Biochemist: The target is a DUF5318 family protein from Corynebacterium, and the binder is a 78-residue minibinder.
Target sequence: MRSSAYVVETNCPQIITLPRPGTIGRVFAYSREVSHEWRRRMTLKDFRKGRVRPEDVCDADFLLRAAADHHGTVTPRACPICSEPMREVSWIYGDNLGRRSGTARSEEEIDRIVSEVGPVTVHVVEVCGHCRWNHLLKEVTAVPVV
Starting binder: MSEEYREFFERAEELLDEDPDELRELLREYGLEDVSIDDLREVQEYMGEYPYPEEDPKSVYSSFFSLLYMRKIKRRQQ

Predicted structure:
């Protein structure tokens, strides 16, 4: 019996597989994640305690909502305020990006860009189109998969 | 992109050079009071000089405000 036992490394990049059939088969992985999930929990704790009003956290402006609608993808996680579906949208940054730095991109676009220019920083934001909740979920580095 | 987003950007570009007081009122109407005219001019120049024609550089809201929005979010979450 041959077996492939993998030792799980704590710093291995997390692989993102594109969901649509017919994608060119390229994938990228996230590495060096800085998660804002703890800050998300603290903000929601303060909201439940009445320390933060809805208008203080449900302030996704017109342009953020437009970016999420146009470049974002539907997320399985419901809005923590109103329980409606949300979208995630990503921004890319990097010295190797020139004028593309600071733009919102879909996962498919990130895959193409990373294959062209190498690693880029990605900031992932969740946005509720119904109540305008928004939160920066994480900052990661998108890298090509070998 | 919805027609409302297109209409906003077309009107904002038109007002940017012609009537900055009216542009400030448009920004206020859309809840964008903290966006400056100088920020919009910088983004407009960026869009006009975008060197990758096969990409859609006229995805205006990605270029217009993504840097300003991320700066605001990071300050709130720091």
């Amino acid at each position: 019996m041959r077996s492939s036992a993998y030792v799980v490394e704590t710093n291995c990049p997390q692989i993102i597989t594109l969901p649509r059939p017919g994608t060119i088969g390229r994938v990228f992985a996230y590495s060096r994640e800085v998660s804002h999930e703890w800050r998300r929990r603290m903000t929601l704790k303060d909201f439940r305690k009445g320390r933060v009003r809805p208008e203080d956290v449900c302030d996704a402006d017109f342009l953020l909502r437009a970016a999420a609608d146009h470049h974002g993808t539907v997320t399985p996680r419901a809005c923590p305020i109103c329980s409606e579906p949300m979208r995630e949208v990503s921004w890319i940054y990097g010295d190797n990006l020139g004028r593309r730095s600071g733009t919102a991109r879909s996962e498919e676009e990130i895959d193409r860009i990373v294959s062209e220019v190498g690693p880029v920083t990605v900031h992932v934001v969740e946005v509720c189109g119904h109540c305008r909740w928004n939160h920066l979920l994480k900052e990661v580095t998108a890298v090509p998969v070998v | 992109m919805s027609e409302e987003y297109r209409e906003f950007f077309e009107r904002a570009e038109e007002l940017l050079d012609e009537d900055p007081d009216e542009l400030r009122e448009l920004l206020r109407e859309y809840g964008l009071e903290d966006v400056s005219i100088d920020d919009l001019r910088e983004v407009q120049e960026y869009m006009g000089e975008y060197p990758y024609p096969e990409e859609d550089p006229k995805s205006v809201y990605s270029s217009f405000f993504s840097l300003l929005y991320m700066r605001k979010i990071k300050r709130r979450q720091q």
Every structure and every outcome here is computed: a structure prediction model's interface score, not a laboratory assay, decides how each variant is judged.

Biochemist: The first variant carries Tyr5→Phe and Glu45→Lys. Tyr5, on the binder's first helix, lies against the target's Phe62 and Ala66. Glu45, on the third helix, only grazes the target's Arg99. Would you expect the pair to loosen this binder's hold on the target?

Structural biologist: No, the hold is predicted to tighten, and this variant becomes the parent. Phe5 still covers Phe62 and Ala66 and now reaches Arg65 and Asp69 too, while Lys45 has no steady contact. Losing a polar hydroxyl beside a largely nonpolar patch probably helps, but the two substitutions were made together, so neither can claim the gain.

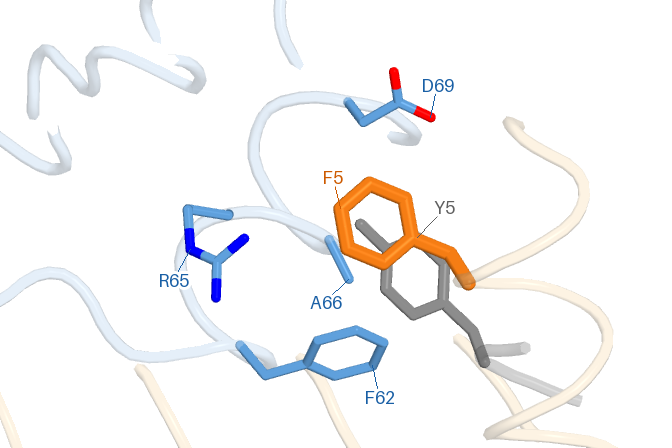
The Tyr5→Phe substitution, with the old side chain in gray, the new one in orange and the target's Phe62, Arg65, Ala66 and Asp69 in blue. Dashes in these pictures mark polar contacts in a single prediction; the description keeps to bonds found in a majority of the models.

Biochemist: Next come Tyr30→Met, Tyr69→Lys and Lys72→Asn. Tyr30, on helix 2, rests on the target's Phe62. On helix 4, Tyr69 sits against Trp91 and Lys72 comes loosely near Asp61. Is binding to the target preserved in this variant?

Structural biologist: No, it's predicted to be reduced, so the parent stays. The model doesn't settle on a placement for this binder, which leaves no new contacts to read. One plausible factor is that Lys69 gives up an aromatic ring facing Trp91, and another is that Asn72 gives up a positive charge near Asp61. The three changes can't be separated.

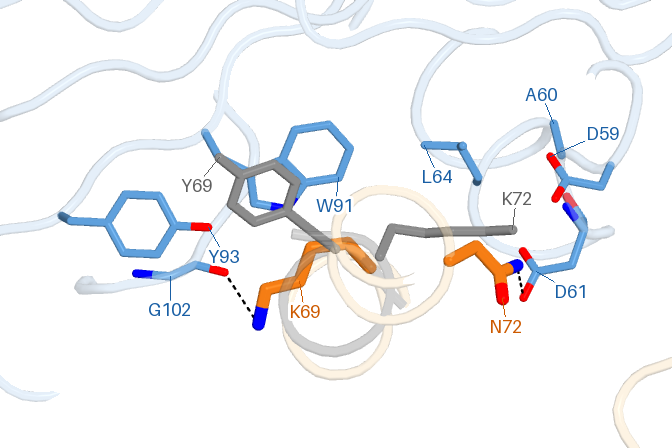
The Tyr69→Lys and Lys72→Asn substitutions, shown with the target's Asp59, Ala60, Asp61, Leu64, Trp91, Tyr93 and Gly102.

Biochemist: Now Tyr30→His, Ser63→Asp and Met70→Asn. Tyr30 again starts on Phe62. Ser63, on helix 4, has no steady contact, and Met70, on the same helix, just brushes the target's Tyr93. Does binding survive these three intact?

Structural biologist: Yes, and it's predicted to improve by a large margin, giving a new parent. His30 keeps the contact with Phe62. Asp63 forms a salt bridge with the target's Arg105 and touches Thr103. Asn70 hydrogen-bonds to Tyr93 and also meets Trp91 and Gly102. The binder shifts as well, and Phe9 loses its contacts with Leu63 and Ala66. The new charge pairing and hydrogen bond probably contribute, though the trio shares the credit.

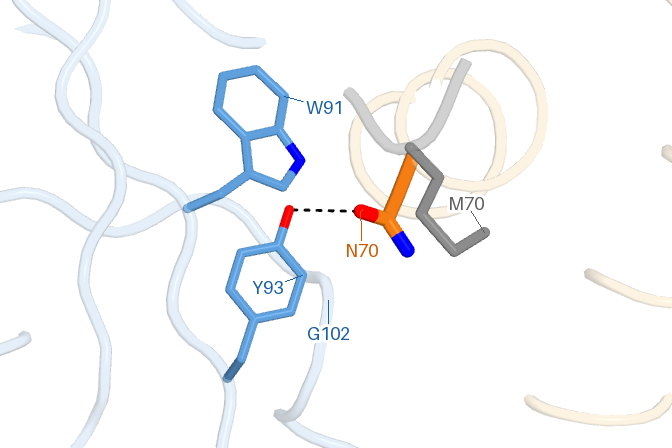
The Met70→Asn substitution beside the target's Trp91, Tyr93 and Gly102.

Biochemist: The next variant stays on helix 4: Ser62→Leu, Ser66→Tyr and Asn70→Ser. Ser62 hydrogen-bonds to the target's His70 and His71. Ser66 hydrogen-bonds to Trp91 through its own backbone and to the backbone of Ala104 through its side chain. Asn70 holds Tyr93. Does this set undermine what the parent already does well against the target?

Structural biologist: Yes, it's predicted to undermine it badly, and the parent stays. Leu62 keeps only a contact with His70, Tyr66 turns up against Leu63, Leu64 and Trp91, and Ser70 hardly meets Gly102. The binder moves, and Asp63 loses its salt bridge with Arg105. Swapping small polar groups for bulky ones, and shortening Asn70, likely costs those hydrogen bonds, but the blame can't be divided.

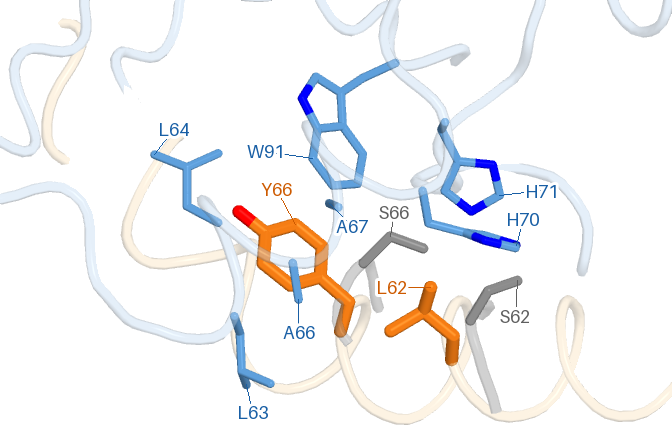
The Ser66→Tyr and Ser62→Leu substitutions, shown with the target's Leu63, Leu64, Ala66, Ala67, His70, His71 and Trp91.

Biochemist: A single substitution now, Met1→Thr, at the binder's loose N-terminus, where Met1 is only marginally in touch with the target's Asp69. Would you expect it to loosen the hold?

Structural biologist: No, the hold is predicted to be essentially unchanged, and the parent stays. Thr1 makes no steady contact. Nearby, Ser2 picks up a hydrogen bond to Asp69 and Tyr61 comes to rest on His70, while Ser62 loses its hydrogen bond to His70. Since Met1 contributed so little, there was probably little to lose.

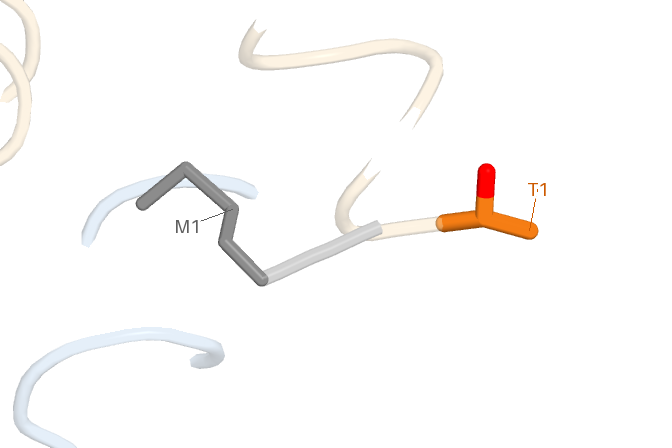
The Met1→Thr substitution, with the old binder laid onto the new pose and no target residue close enough to be drawn.

Biochemist: Then Ser2→Lys with Leu68→Thr. Ser2, at the start of helix 1, is just within reach of Asp69. Leu68, on helix 4, lies against the target's Leu63. Is binding preserved in this variant?

Structural biologist: No, it's predicted to be much reduced, so the parent stays. Lys2 does settle on Asp69, and Thr68 touches Leu63 and Leu64, but the whole pose shifts and Glu4 comes off Phe62. A smaller, more polar side chain against leucines is a likely weakness, though Lys2 was changed at the same time.

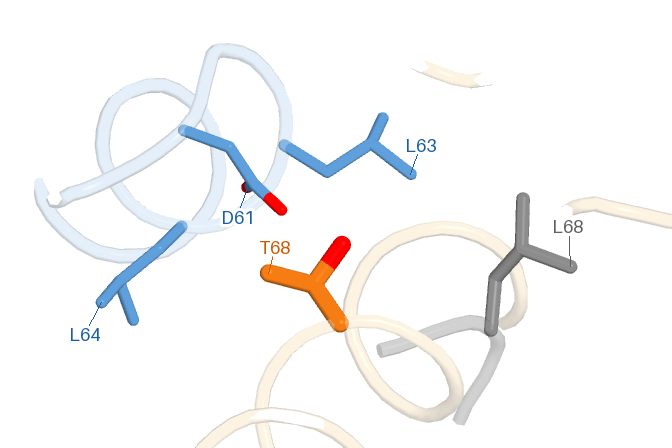
The Leu68→Thr substitution, with the old binder laid onto the new pose, near the target's Asp61, Leu63 and Leu64.

Biochemist: Next, Tyr52→Ala, Tyr69→Ile and Lys74→Ala. Neither Tyr52, in the loop before helix 4, nor Lys74, on that helix, has a steady contact. Tyr69 touches the target's Asp61, Leu63, Leu64 and Trp91. Does binding survive intact?

Structural biologist: No, it's predicted to weaken greatly, and the parent stays. Once more the model finds no placement it trusts, so there are no new contacts to compare. Tyr69 is the only one of the three with steady contacts to lose, so the missing aromatic ring is the likeliest problem, but that remains an inference from a combined change.

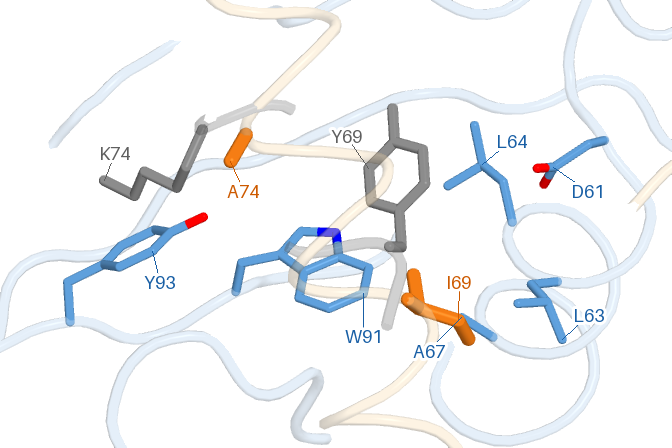
The Tyr69→Ile and Lys74→Ala substitutions, shown with the target's Asp61, Leu63, Leu64, Ala67, Trp91 and Tyr93.

Biochemist: Phe65→Leu comes alone. Phe65, on helix 4, is in contact with the target's Phe62, Leu63 and Ala66. Does losing that ring undermine what the parent does well?

Structural biologist: No, it's predicted to build on it, and this variant becomes the parent. As the only change, it earns the credit. Oddly, Leu65 touches only Leu63, so the contact list doesn't explain the gain. Perhaps the smaller nonpolar side chain simply fits this spot with less crowding.

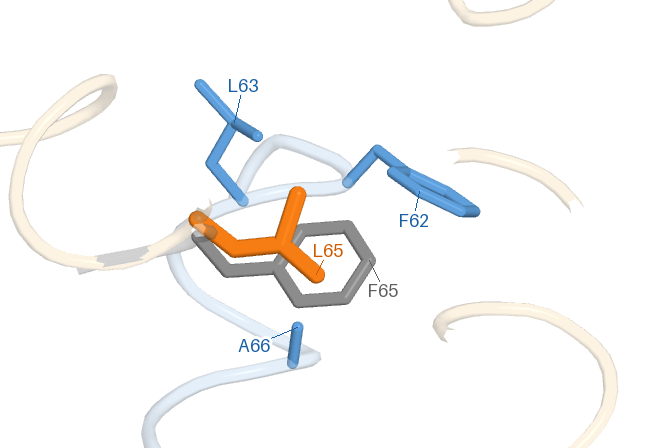
The Phe65→Leu substitution near the target's Phe62, Leu63 and Ala66.

Biochemist: Now Pro20→Glu and Ser62→Ala. Pro20, on helix 2, has no steady contact. Ser62 rests on His70 and hydrogen-bonds to His71. Would you expect the pair to loosen the hold?

Structural biologist: Yes, it's predicted to loosen, and the parent stays. Ala62 still touches His70 but can't make the side-chain hydrogen bond. Glu20 has no steady contact either. Elsewhere, Tyr46 loses a hydrogen bond to the backbone of Ser101 and Lys58 leaves His70, while the backbone of Tyr50 gains a hydrogen bond to Arg99. The contacts don't show which substitution is responsible.

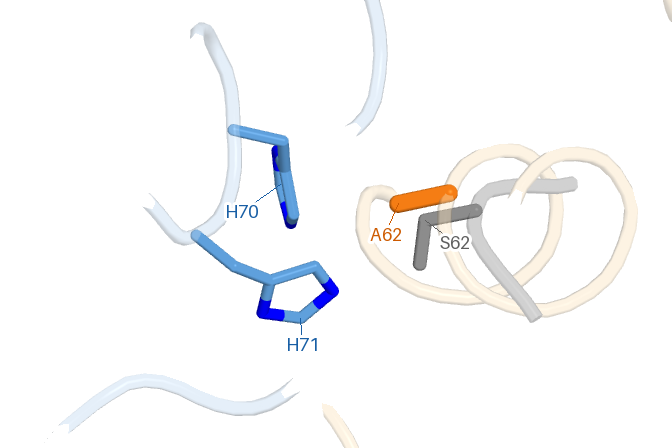
The Ser62→Ala substitution beside the target's His70 and His71, in the variant that also carries Pro20→Glu.

Biochemist: Ser62→Ala appears again, this time with Lys72→Leu. Ser62 has the same histidine contacts, and Lys72 now forms a salt bridge with the target's Asp61. Is binding preserved?

Structural biologist: No, it's predicted to be much reduced, so the parent stays. The model can't place this binder reliably. Leucine has no charge to offer Asp61, and losing that salt bridge is a reasonable suspect, although Ser62 changed too.

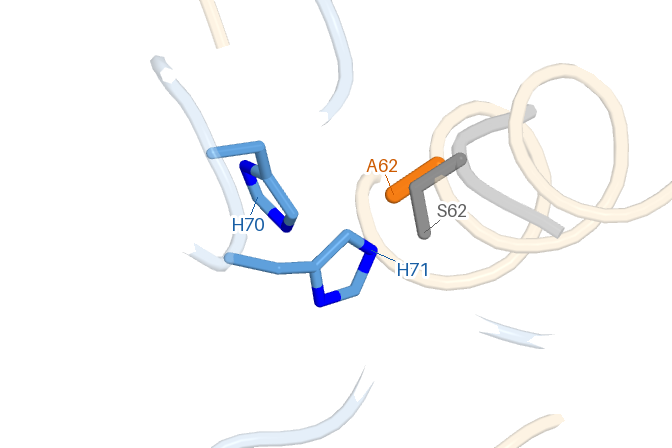
The Ser62→Ala substitution beside the target's His70 and His71, in the variant that also carries Lys72→Leu.

Biochemist: A third pairing for Ser62→Ala adds Leu40→Val and Lys58→Glu. Leu40, on helix 3, has no steady contact. Lys58, at the start of helix 4, lies on His70, next to Ser62's own contacts. Does binding survive intact?

Structural biologist: Yes, it's predicted to stay about level, and the parent is kept. Glu58 remains on His70, and Ala62 touches both His70 and His71. Glu55 also gains a salt bridge with Arg99. So the Ser62 hydroxyl doesn't look indispensable, at least in this company, where gains elsewhere may offset its loss.

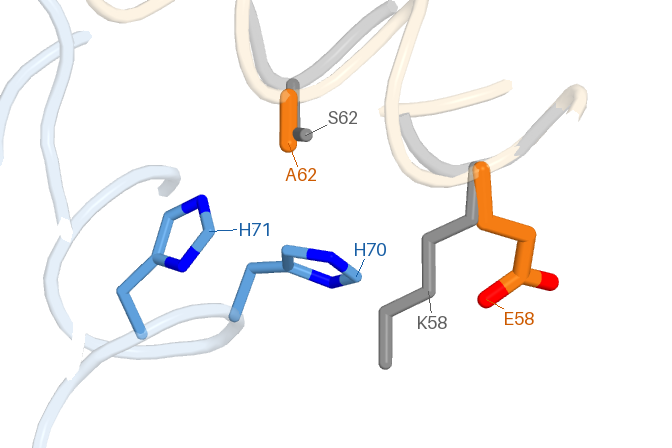
The Ser62→Ala and Lys58→Glu substitutions beside the target's His70 and His71.

Biochemist: Next are Ser2→Tyr, Ser62→Leu and Lys72→Tyr. Ser2 is at the fringe of Asp69 and His70, Ser62 holds the two histidines, and Lys72 is paired with Asp61. Does this undermine what the parent does well?

Structural biologist: Yes, it's predicted to undermine it severely, and the parent stays. There is no dependable placement to examine. Tyr72, like any uncharged residue, can't keep the salt bridge with Asp61, which probably hurts, but two larger side chains arrive at positions 2 and 62 as well.

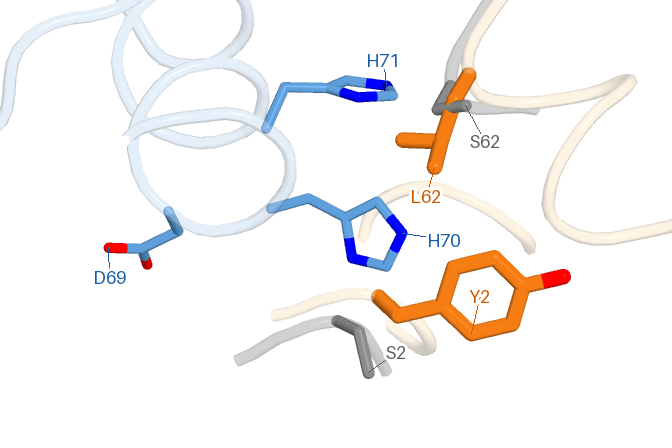
The Ser62→Leu and Ser2→Tyr substitutions, shown with the target's Asp69, His70 and His71.

Biochemist: Tyr52→Asp is a lone change in the loop before helix 4. In this parent, Tyr52 lies on the target's Arg99. Would you expect the swap to loosen the hold?

Structural biologist: No, the hold is predicted to be nearly unchanged, and the parent stays. Asp52 is only lightly in contact with Arg99, but Glu55 gains a salt bridge with that arginine, while Asn70 gives up its contact with Gly102. An acidic residue suits the charge of Arg99, which may help balance the loss of the ring.

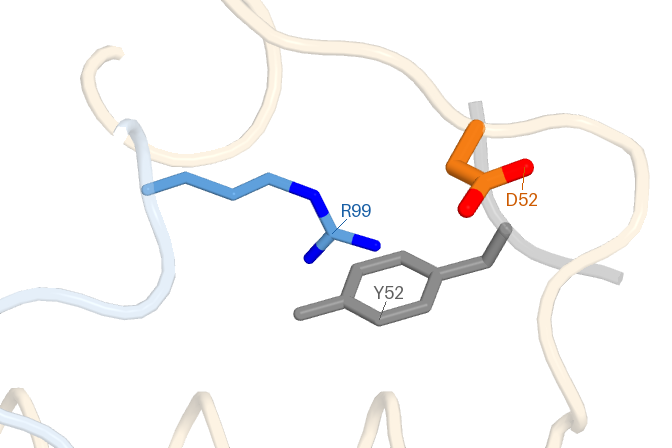
The Tyr52→Asp substitution beside the target's Arg99.

Biochemist: Back on helix 4, Leu68→Trp and Tyr69→Met. Leu68 sits on Leu63, and Tyr69 spans Asp61, Leu63, Leu64 and Trp91. Is binding preserved in this variant?

Structural biologist: No, it's predicted to be much reduced, so the parent stays. Trp68 still meets Leu63, and Met69 meets Leu63, Leu64, Ala67 and Trp91. Yet the pose shifts, and Tyr46 loses its hydrogen bonds to the backbones of Gly98 and Ser101. The much larger Trp68 may push the helix out of place, but Met69 could share the fault.

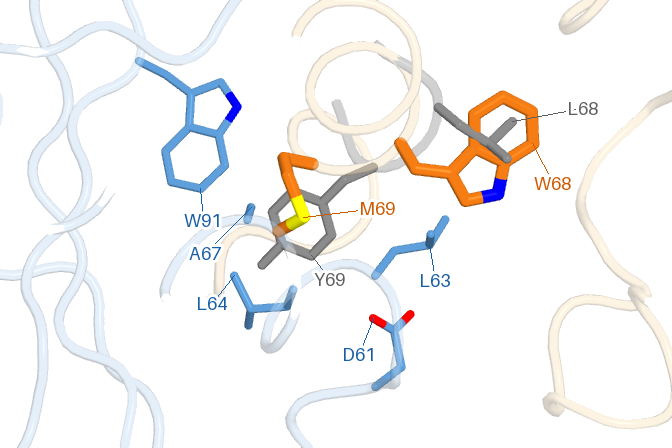
The Tyr69→Met and Leu68→Trp substitutions, shown with the target's Asp61, Leu63, Leu64, Ala67 and Trp91.

Biochemist: Now Phe5→Tyr, Tyr50→His and Tyr69→Leu. Phe5 covers the target's Phe62, Arg65, Ala66, Asp69 and His70. Tyr50, in the loop after helix 3, lies on Arg99, and Tyr69 keeps its four contacts. Does binding survive intact?

Structural biologist: No, it's predicted to weaken greatly, and the parent stays. Tyr5 no longer touches Arg65 or His70, His50 stays on Arg99, and Leu69 drops Asp61. The backbone hydrogen bond from Ser66 to Trp91 goes too. Returning a hydroxyl at position 5 and removing the ring at 69 both look unfavorable, but they can't be told apart here.

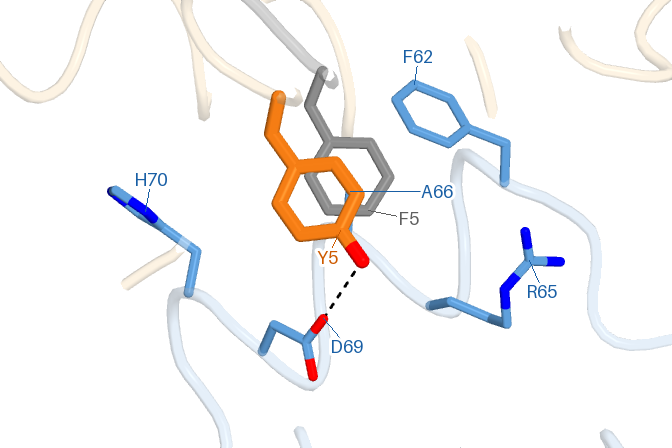
The Phe5→Tyr substitution near the target's Phe62, Arg65, Ala66, Asp69 and His70, in the variant that also carries Tyr50→His and Tyr69→Leu.

Biochemist: Phe5→Tyr returns with Phe8→Tyr and Tyr46→Phe. Phe8, on helix 1, rests on Phe62. Tyr46, on helix 3, lies on Arg99 and hydrogen-bonds to the backbones of Gly98 and Ser101. Does this undermine the parent's strengths?

Structural biologist: Yes, it's predicted to undermine them heavily, and the parent stays. Tyr5 gains a hydrogen bond to Asp69, and Tyr8 stays on Phe62. Phe46 keeps Arg99 but, without a hydroxyl, loses both hydrogen bonds to the target's backbone. That loss is a likely contributor, not a proven sole cause.

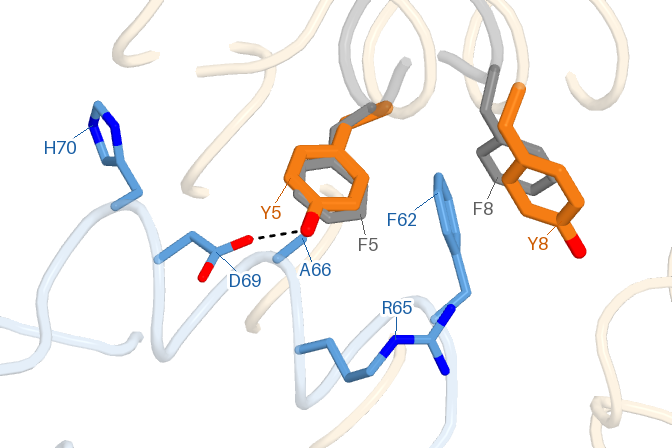
The Phe5→Tyr and Phe8→Tyr substitutions near the target's Phe62, Arg65, Ala66, Asp69 and His70.

Biochemist: Leu65→Ile is another single change. Leu65, on helix 4, touches the target's Leu63. Would you expect such a close relative to loosen the hold?

Structural biologist: Yes, it's predicted to loosen markedly, and the parent stays. Ile65 touches Leu63 and even adds Ala66, so the contacts don't account for the drop. The two side chains match in size and polarity, which leaves their different branching as the probable reason.

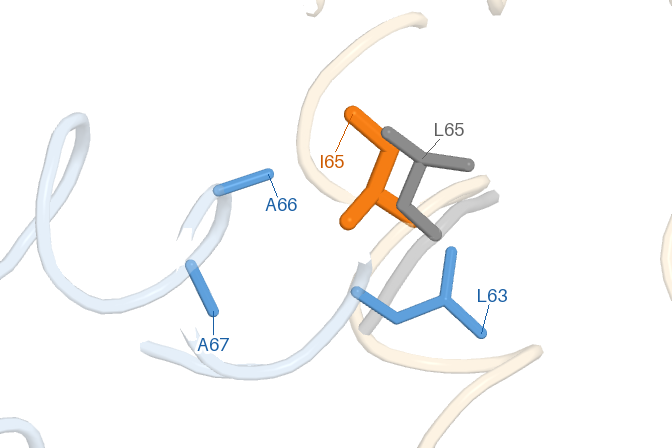
The Leu65→Ile substitution near the target's Leu63, Ala66 and Ala67.

Biochemist: Which design leads overall, then?

Structural biologist: The parent that emerged with Phe65→Leu. Relative to the start it carries Tyr5→Phe, Glu45→Lys, Tyr30→His, Ser63→Asp, Phe65→Leu and Met70→Asn, and it's predicted to bind far better than the starting design.
Best design: MSEEFREFFERAEELLDEDPDELRELLREHGLEDVSIDDLREVQKYMGEYPYPEEDPKSVYSDFLSLLYNRKIKRRQQ

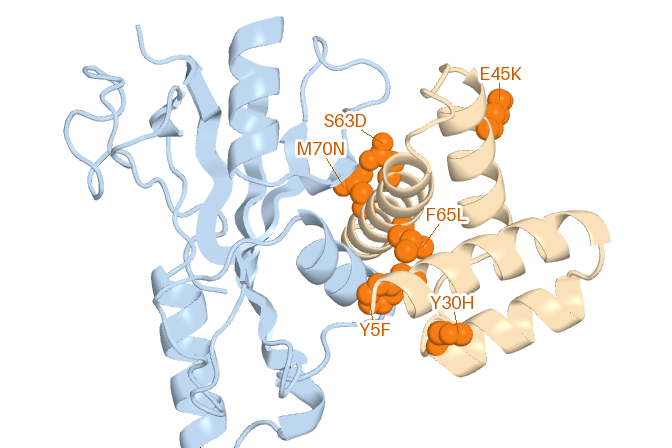
The whole complex, with the target in pale blue, the binder in pale orange and the side chains that differ from the start as orange spheres.

Biochemist: What does this target want from a binder?

Structural biologist: The predictions favor a nonpolar face on helix 1, with phenylalanine at positions 5 and 8 against the target's Phe62. Both variants that put tyrosine back at position 5 fall sharply, though always with other changes.

Helix 4 carries most of the interface. Position 65 gives the clearest lesson, because its changes were made singly: leucine is favored over both phenylalanine and isoleucine. Leucine also looks best at 68, where threonine and tryptophan each appear in losing combinations. Position 69 seems to want tyrosine, since lysine, isoleucine, methionine and leucine all coincide with losses. Position 72 seems to want a positive charge for Asp61. Asp63 and Asn70 suit Arg105 and Tyr93, and small Ser66 fits by Trp91 and Ala104, though none of these was tested alone.

On helix 3, Tyr46 appears valuable for both its ring and its hydroxyl. There is more freedom at positions 1 and 52, where single changes leave the prediction about level, and perhaps at 62, where alanine is tolerated in one combination but leucine accompanies large losses.

So the things to avoid are uncharged residues facing Asp61, bulky replacements for the small serines on helix 4, and the assumption that more contacts mean a better score. Position 65 argues against that last one in both directions.